Engineer: The target is peptidyl-prolyl cis-trans isomerase C from Planctomycetota: MLRIQARHIQVSTPELANEVMTQWQQGASFDQLAQTYSECPTARQGGSLGEFGPGHMAPELEPVFIEGDIGSVYGPVATAHGYHLVEVTGRKDYP

The starting binder is a nanobody, numbered sequentially along its chain: QVQLQESGGGLVQPGGSLRLSCAASGFISKIGFGSWVRQAPGEGREWVSYIASRVPLIYYADSVKGRFTIARDNVKNTLYLLMDSLKSDDTAVYYCARPFPIPVGPRVGYVEIVWGQGTQVTVSS

Co-folded model of the target and the binder:
Amino acid sequence: MLRIQARHIQVSTPELANEVMTQWQQGASFDQLAQTYSECPTARQGGSLGEFGPGHMAPELEPVFIEGDIGSVYGPVATAHGYHLVEVTGRKDYP
Amino acid sequence: QVQLQESGGGLVQPGGSLRLSCAASGFISKIGFGSWVRQAPGEGREWVSYIASRVPLIYYADSVKGRFTIARDNVKNTLYLLMDSLKSDDTAVYYCARPFPIPVGPRVGYVEIVWGQGTQVTVSS
């Protein structure tokens, strides 16, 4: 079964998501960006979503969880809650 | 470029069945994340089901589990949604959607979502 570890930053506009992405590209810490910009309660934990299996998160993000490169930030991805920047920090398929 | 076209919608009575099809054209590949998304009038979009190709994974929303079946025909490059035991709550426009995570730099990427035009399903007494 597939286990995913990920973190995210949720903002209200795509323009802000792009600004946060630019800071990430320039070397800013993801957890500091999450604490500074994210509107989700997970901001307090650096945007951490913990560990989870497929189908437990917003389905717009599932392609990143399953197929995204570990360590890369993908976004902006729109959901019902706003715009997301998402990083898969671990992915392992357990027998 | 991938283009998606849905078909198979219509008007059915409660308890009825429909089979939706989503034909894909263009260069996109035998590989992909295929999904069905529905939108009722005045509502947000709801992801109903998806099928991943990287792992043998199929997902159904709780609202449709046991009633809907997703399937993929890679020879015809077609995604299907078999809908049984339809209820009035299933009334919506149904879209097929194919999201792709695309890397664009060493540490960044984006998700491109290709949407079909939608097919109306109406469940009405």
């Amino acid at each position: 079964m597939l286990r995913i570890q990920a973190r995210h930053i949720q903002v209200s506009t795509p323009e802000l998501a792009n600004e946060v992405m630019t800071q990430w590209q320039q070397g800013a810490s993801f957890d500091q960006l999450a604490q500074t910009y994210s509107e989700c309660p997970t901001a307090r934990q650096g945007g951490s979503l913990g560990e989870f299996g497929p189908g437990h998160m917003a389905p717009e993000l599932e392609p990143v969880f399953i197929e995204g490169d570990i360590g890369s930030v993908y976004g902006p991805v729109a959901t019902a809650h706003g715009y997301h920047l998402v990083e898969v920090t671990g992915r392992k398929d357990y027998p | 470029q991938v283009q998606l076209q849905e078909s198979g919608g219509g008007l059915v009575q409660p308890g009825g069945s429909l089979r939706l099809s989503c034909a894909a054209s263009g260069f996109i590949s035998k590989i992909g994340f295929g999904s069905w998304v529905r939108q009722a009038p005045g509502e947000g979009r709801e992801w109903v089901s998806y099928i991943a190709s990287r792992v043998p994974l199929i997902y159904y929303a709780d609202s449709v589990k046991g009633r809907f079946t997703i399937a993929r025909d890679n020879v015809k490059n077609t995604l299907y949604l078999l809908m049984d035991s339809l209820k009035s709550d299933d009334t919506a426009v149904y879209y097929c959607a194919r999201p792709f995570p695309i890397p664009v730099g060493p540490r960044v990427g984006y998700v491109e979502i290709v949407w079909g035009q939608g097919t109306q399903v109406t469940v009405s007494s």

Analyst: All structures and outcomes here are computed predictions, untested by experiment.

Engineer: The first mutant changes P to T at position 106 in the binder's CDR3, where proline only grazes target S72. Would you expect that to destabilise the complex?

Analyst: Yes, it is likely to be greatly destabilised, so the starting sequence remains the working design. Threonine finds no steady contact, and the binder shifts, gaining some contacts but losing others with target G55, P59 and P63. Proline's rigid ring may hold the loop in shape.

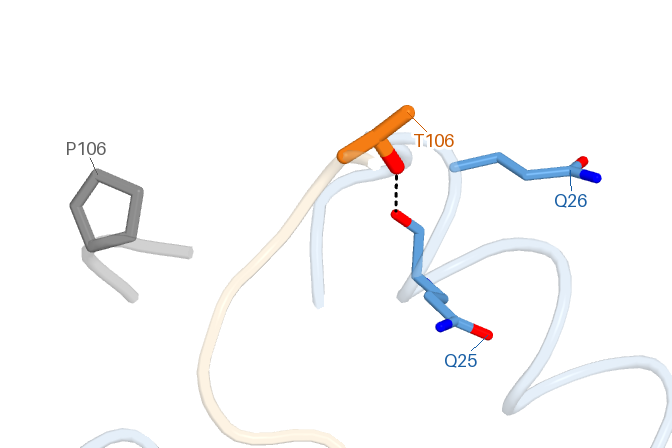
P (gray) to T (orange) at binder position 106 near target Q25 and Q26 (blue), with the old binder laid onto the new pose. Each close-up shows one of several predicted models, with close polar atoms joined by dashes; the discussion ignores those that don't recur across predictions.

Engineer: Binder P101, also in CDR3, rests against target P63 and Y74. How does P to G at position 101 compare with the working design?

Analyst: It is predicted to bind more weakly and is dropped. Glycine makes no lasting target contact, and binder Y59 leaves target G55. Removing the ring probably costs nonpolar packing and loosens the loop.

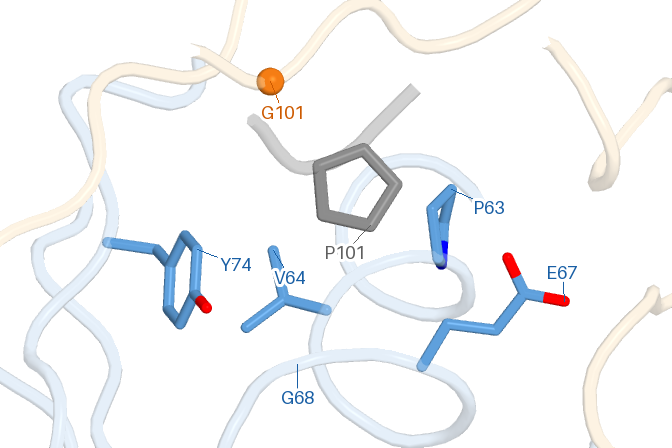
P to G at binder position 101, with target P63, V64 and Y74.

Engineer: In CDR1, binder F33 lies against target P63 and I66. What does F to L at position 33 do to affinity?

Analyst: It leaves predicted affinity about the same, and phenylalanine stays. Leucine keeps target P63 but loses I66, suggesting that a smaller hydrophobic side chain can suffice here.

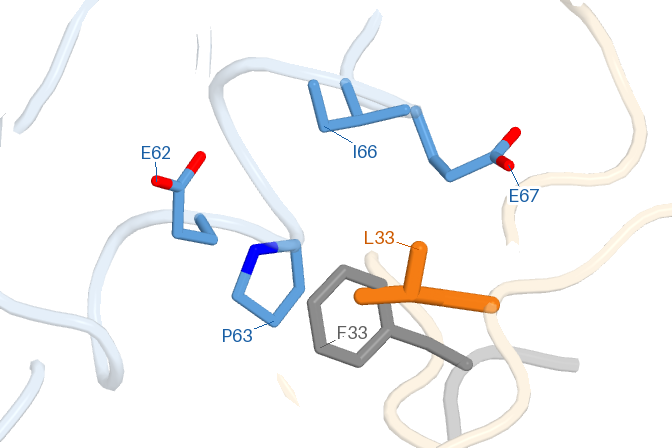
F to L at binder position 33, with target P63 and I66.

Engineer: Take R to K at position 54 with V to S at position 108. Binder R54, in CDR2, touches target E67 and sits near the like charge of target R91. Binder V108, in CDR3, touches target M21 and Q25. Would the pair destabilise the complex?

Analyst: No, the complex is likely stabilised, and this becomes the working design. Both new residues keep the old packing partners, while serine adds a hydrogen bond to target Q25 and the close approach to target R91 disappears. Binder V55 gains target L2, though binder Y59 and P101 lose target G55 and P63, respectively. Reduced repulsion or the new bond could help, but this mutant cannot separate them.

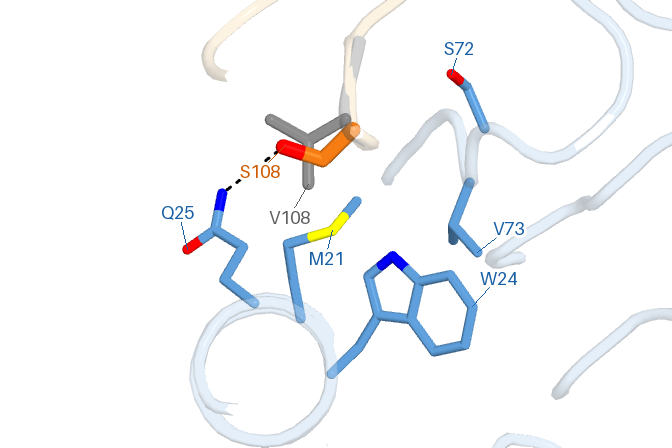
V to S at binder position 108, with target M21, W24 and Q25.

Engineer: Binder R107, in CDR3, leans on target W24, hydrogen-bonds with it, and pairs backbones with target V73. How does R to L at position 107 compare?

Analyst: It is predicted to bind far more weakly, so arginine stays. The mutant has no reliable pose from which to read contacts. Leucine cannot reproduce arginine's side-chain hydrogen bond to the target W24 backbone, which may anchor the loop.

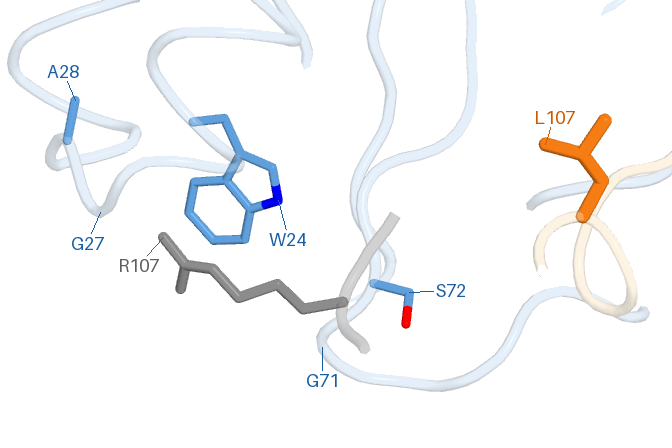
R to L at binder position 107, laid onto the earlier pose, with target W24, G71 and S72.

Engineer: Binder Y50, in CDR2, contacts target P59 and E62 and hydrogen-bonds to the latter. What does Y to M at position 50 do to affinity?

Analyst: It sharply reduces predicted affinity, and tyrosine is kept. The mutant cannot be placed confidently on the target. Methionine lacks both the flat ring and the hydroxyl that bonds to the carboxylate, and either loss could matter.

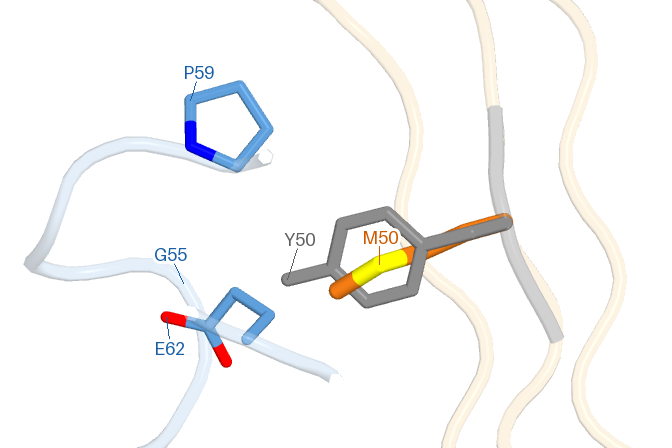
Y to M at binder position 50, laid onto the earlier pose, with target G55, P59 and E62.

Engineer: Binder P101 now touches target E67 and Y74. Would P to L at position 101 destabilise the complex?

Analyst: No, it likely stabilises it, and leucine joins the working design. It keeps both partners and reaches target V64, probably filling a largely nonpolar patch better. Elsewhere, the backbones of binder S53 and K54 gain hydrogen bonds to target E67, and binder Y50 meets target I66, while contacts with target L2 and M21 lapse.

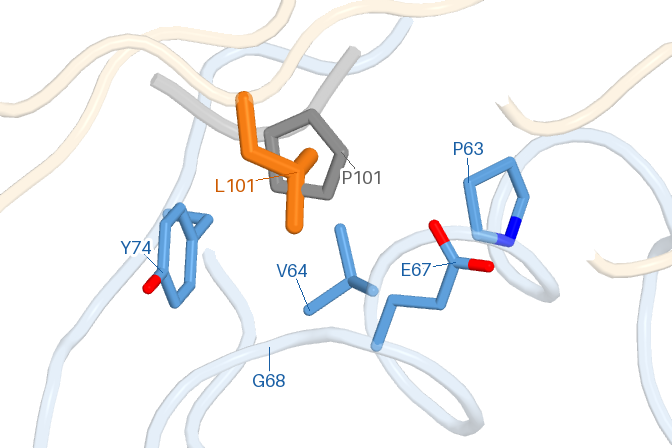
P to L at binder position 101, with target V64, E67 and Y74.

Engineer: Binder V111, in CDR3, sits against target V77. Describe binding after V to Y at position 111.

Analyst: It is expected to be far weaker, so valine stays. Tyrosine keeps target V77, reaches P63 and V64, and hydrogen-bonds to the target E60 backbone. Those added contacts do not explain the loss, though the bulky ring may be hard to accommodate.

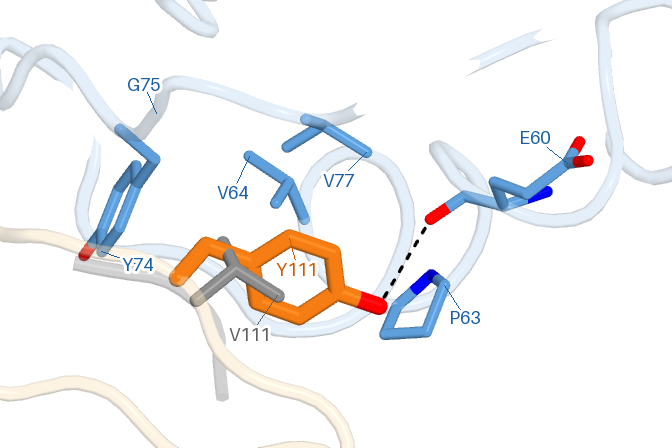
V to Y at binder position 111, with target E60, P63, V64 and V77.

Engineer: Binder Y110 rests on target P76, and its neighbour V111 on target V77. What happens to affinity with Y to G at position 110 plus V to D at position 111?

Analyst: Predicted affinity falls steeply, and neither mutation is kept. No trustworthy pose emerges. Glycine may slacken CDR3, and aspartate would bring a charge against a hydrophobic surface, but their effects cannot be told apart.

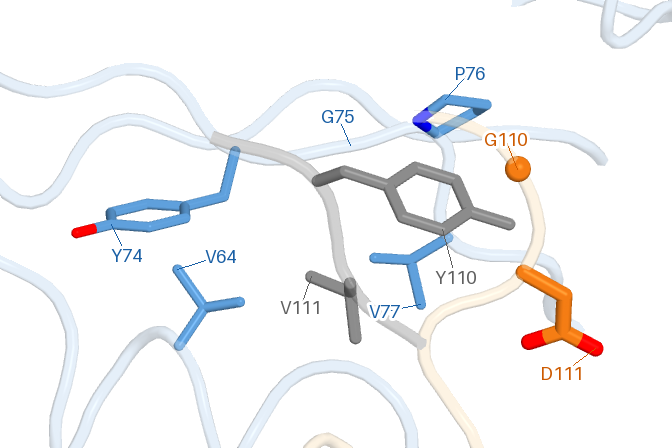
Y to G at binder position 110 and V to D at 111, laid onto the earlier pose, with target P76 and V77.

Engineer: Consider S to I at position 53 with G to N at position 109. Binder S53, in CDR2, hydrogen-bonds to target E67 through backbone and side chain. Binder G109, in CDR3, pairs backbones with target V73 and G75. Would these destabilise the complex?

Analyst: No, stability likely stays about the same, and the working design is unchanged. The serine side-chain bond disappears, while asparagine meets target Y74. Nearby binder residues gain contacts with target M21, W24 and Y74 and lose P76. The backbone bonds survive at both positions, which may explain the tolerance, although opposing effects could cancel.

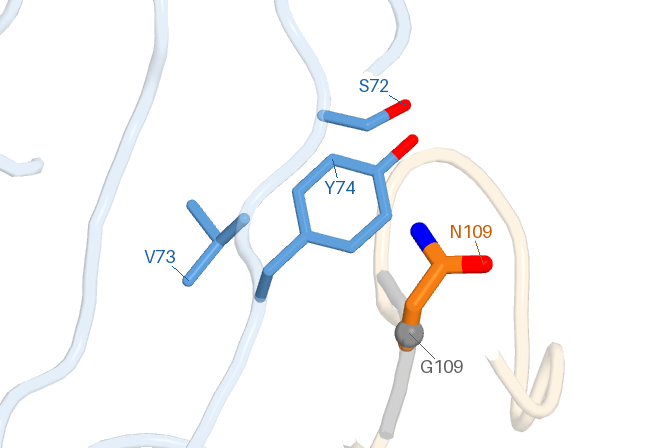
G to N at binder position 109, with target S72, V73 and Y74.

Engineer: Binder P99, in CDR3, touches target P63. How does P to A at position 99 compare with the working design?

Analyst: It is predicted to bind more tightly and is carried forward. Alanine still touches target P63, while binder A52 gains target E67 and binder S108 regains target M21. Releasing proline's backbone constraint here may let the loops settle more comfortably.

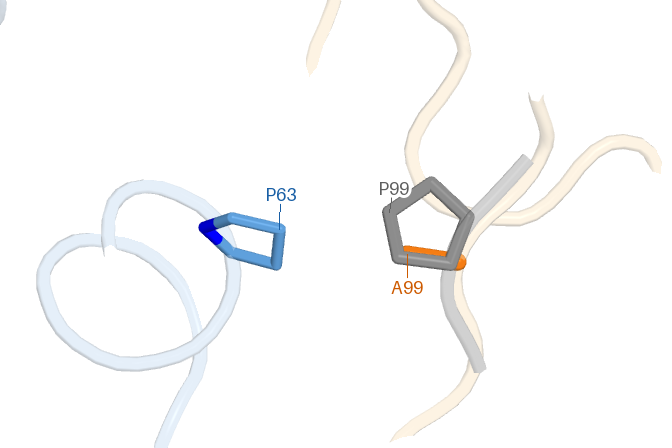
P to A at binder position 99, with target P63.

Engineer: Binder L101 now nestles among target P63, V64, E67 and Y74. What does L to M at position 101 do to affinity?

Analyst: It reduces predicted affinity, so leucine stays. Methionine keeps all those partners and adds target G68, so contacts alone do not account for it. Branched leucine may fit better, with less flexibility to lose on binding.

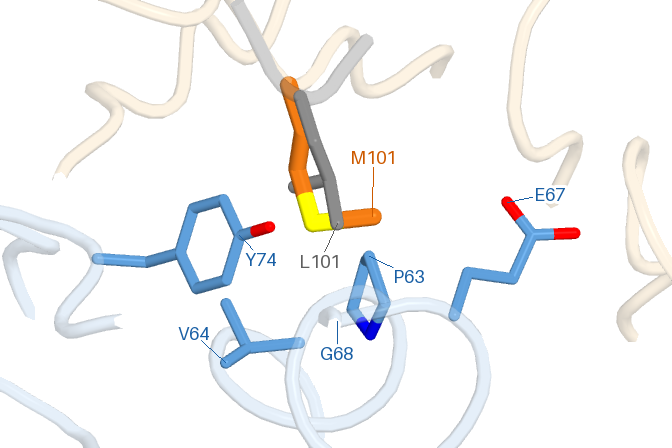
L to M at binder position 101, with target P63, V64, E67, G68 and Y74.

Engineer: Binder S108 touches target M21 and Q25, hydrogen-bonding to the latter. Would reverting S to V at position 108 destabilise the complex?

Analyst: No, stability is likely much the same, and serine is retained. Valine keeps both packing partners without the hydrogen bond, so that bond seems dispensable. This hints that binder K54 drives the earlier paired gain, though the surrounding design now differs.

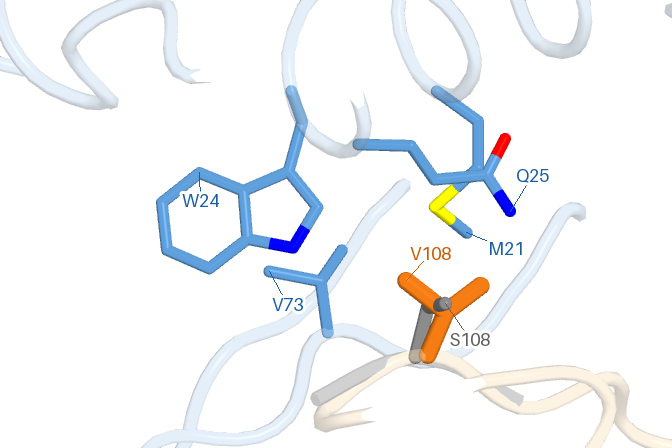
S to V at binder position 108, with target M21 and Q25.

Engineer: Return to binder L101, amid target P63, V64, E67 and Y74. Describe binding after L to K at position 101.

Analyst: Modelled binding is far weaker, and the mutation is discarded. Lysine touches target Y74 and hydrogen-bonds to the E67 backbone but abandons P63 and V64. Binder R107 also loses its backbone bond to target W24. Placing a charge in this mostly nonpolar patch probably costs more than the new bond repays.

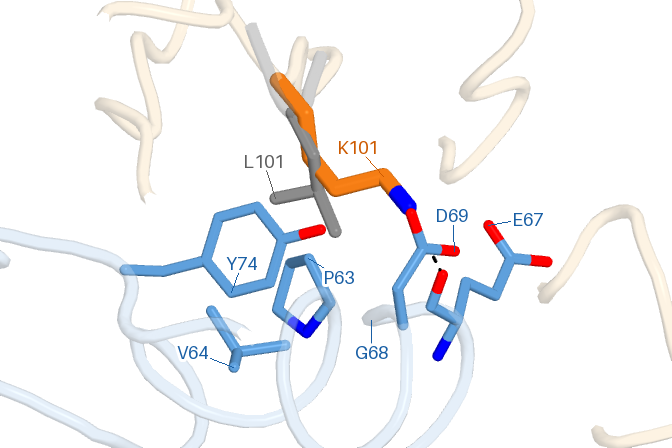
L to K at binder position 101, with target P63, V64, E67 and Y74.

Engineer: Binder G109 has those backbone bonds to target V73 and G75. What does G to N at position 109 do to affinity on its own?

Analyst: It leaves predicted affinity essentially alone, so glycine stays. Asparagine preserves both bonds, adds another to the target V73 backbone and, along with binder V111, meets target Y74. Binder L101 loses target P63 and V64, perhaps offsetting those gains.

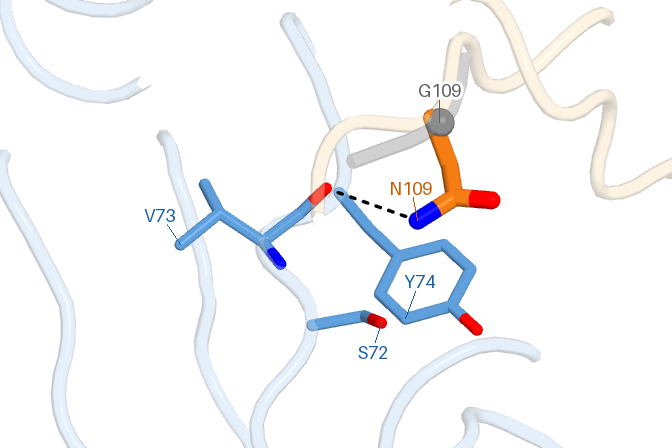
G to N at binder position 109, beside target S72, V73 and Y74.

Engineer: Binder F33 now spans target E62, P63, I66 and E67, while binder Y110 only brushes target Y74 and G75. Would F to Y at position 33 with Y to N at position 110 destabilise the complex?

Analyst: Yes, it is likely destabilised, and neither is adopted. Binder Y33 keeps the same partners, binder N110 skims target Y74, G75 and P76, and binder S108 loses target M21. These small differences offer no clear explanation, and either mutation could be responsible.

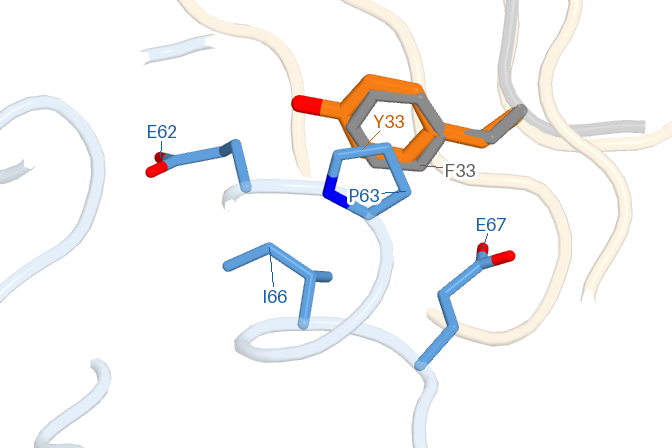
F to Y at binder position 33, with target E62, P63, I66 and E67.

Engineer: Which design comes out best overall?

Analyst: It carries R to K at position 54, P to A at position 99, P to L at position 101 and V to S at position 108, and is predicted to bind far better than the start: QVQLQESGGGLVQPGGSLRLSCAASGFISKIGFGSWVRQAPGEGREWVSYIASKVPLIYYADSVKGRFTIARDNVKNTLYLLMDSLKSDDTAVYYCARAFLIPVGPRSGYVEIVWGQGTQVTVSS

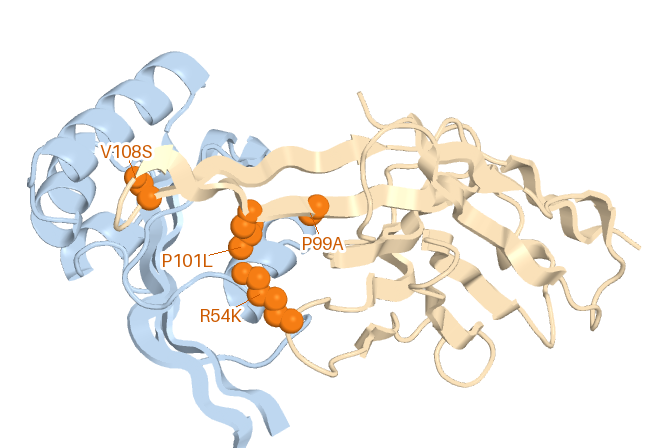
The final complex, with the target pale blue, the binder pale orange and side chains that differ from the start as orange spheres.

Engineer: What does this target want from a binder?

Analyst: The predictions favor covering the target's helical stretch from P59 to E67 with binder F33, W47, Y50, A99 and L101. Binder position 50 suits a hydrogen-bonding tyrosine, 33 a hydrophobic residue, 99 alanine over proline, and 101 leucine above the other residues tried. The backbones of binder S53 and K54 hold target E67.

Alongside, they favor binder R107 against target W24, backbone pairing from binder positions 107 and 109 to target V73 and G75, and a compact valine at binder 111 against target V77. Binder 108 accepts serine or valine, and 109 glycine or asparagine. In the binder, they disfavor replacing P106, R107 or Y50, putting glycine, methionine or lysine at 101, and placing a bulky ring at 111, even when a substitution adds contacts.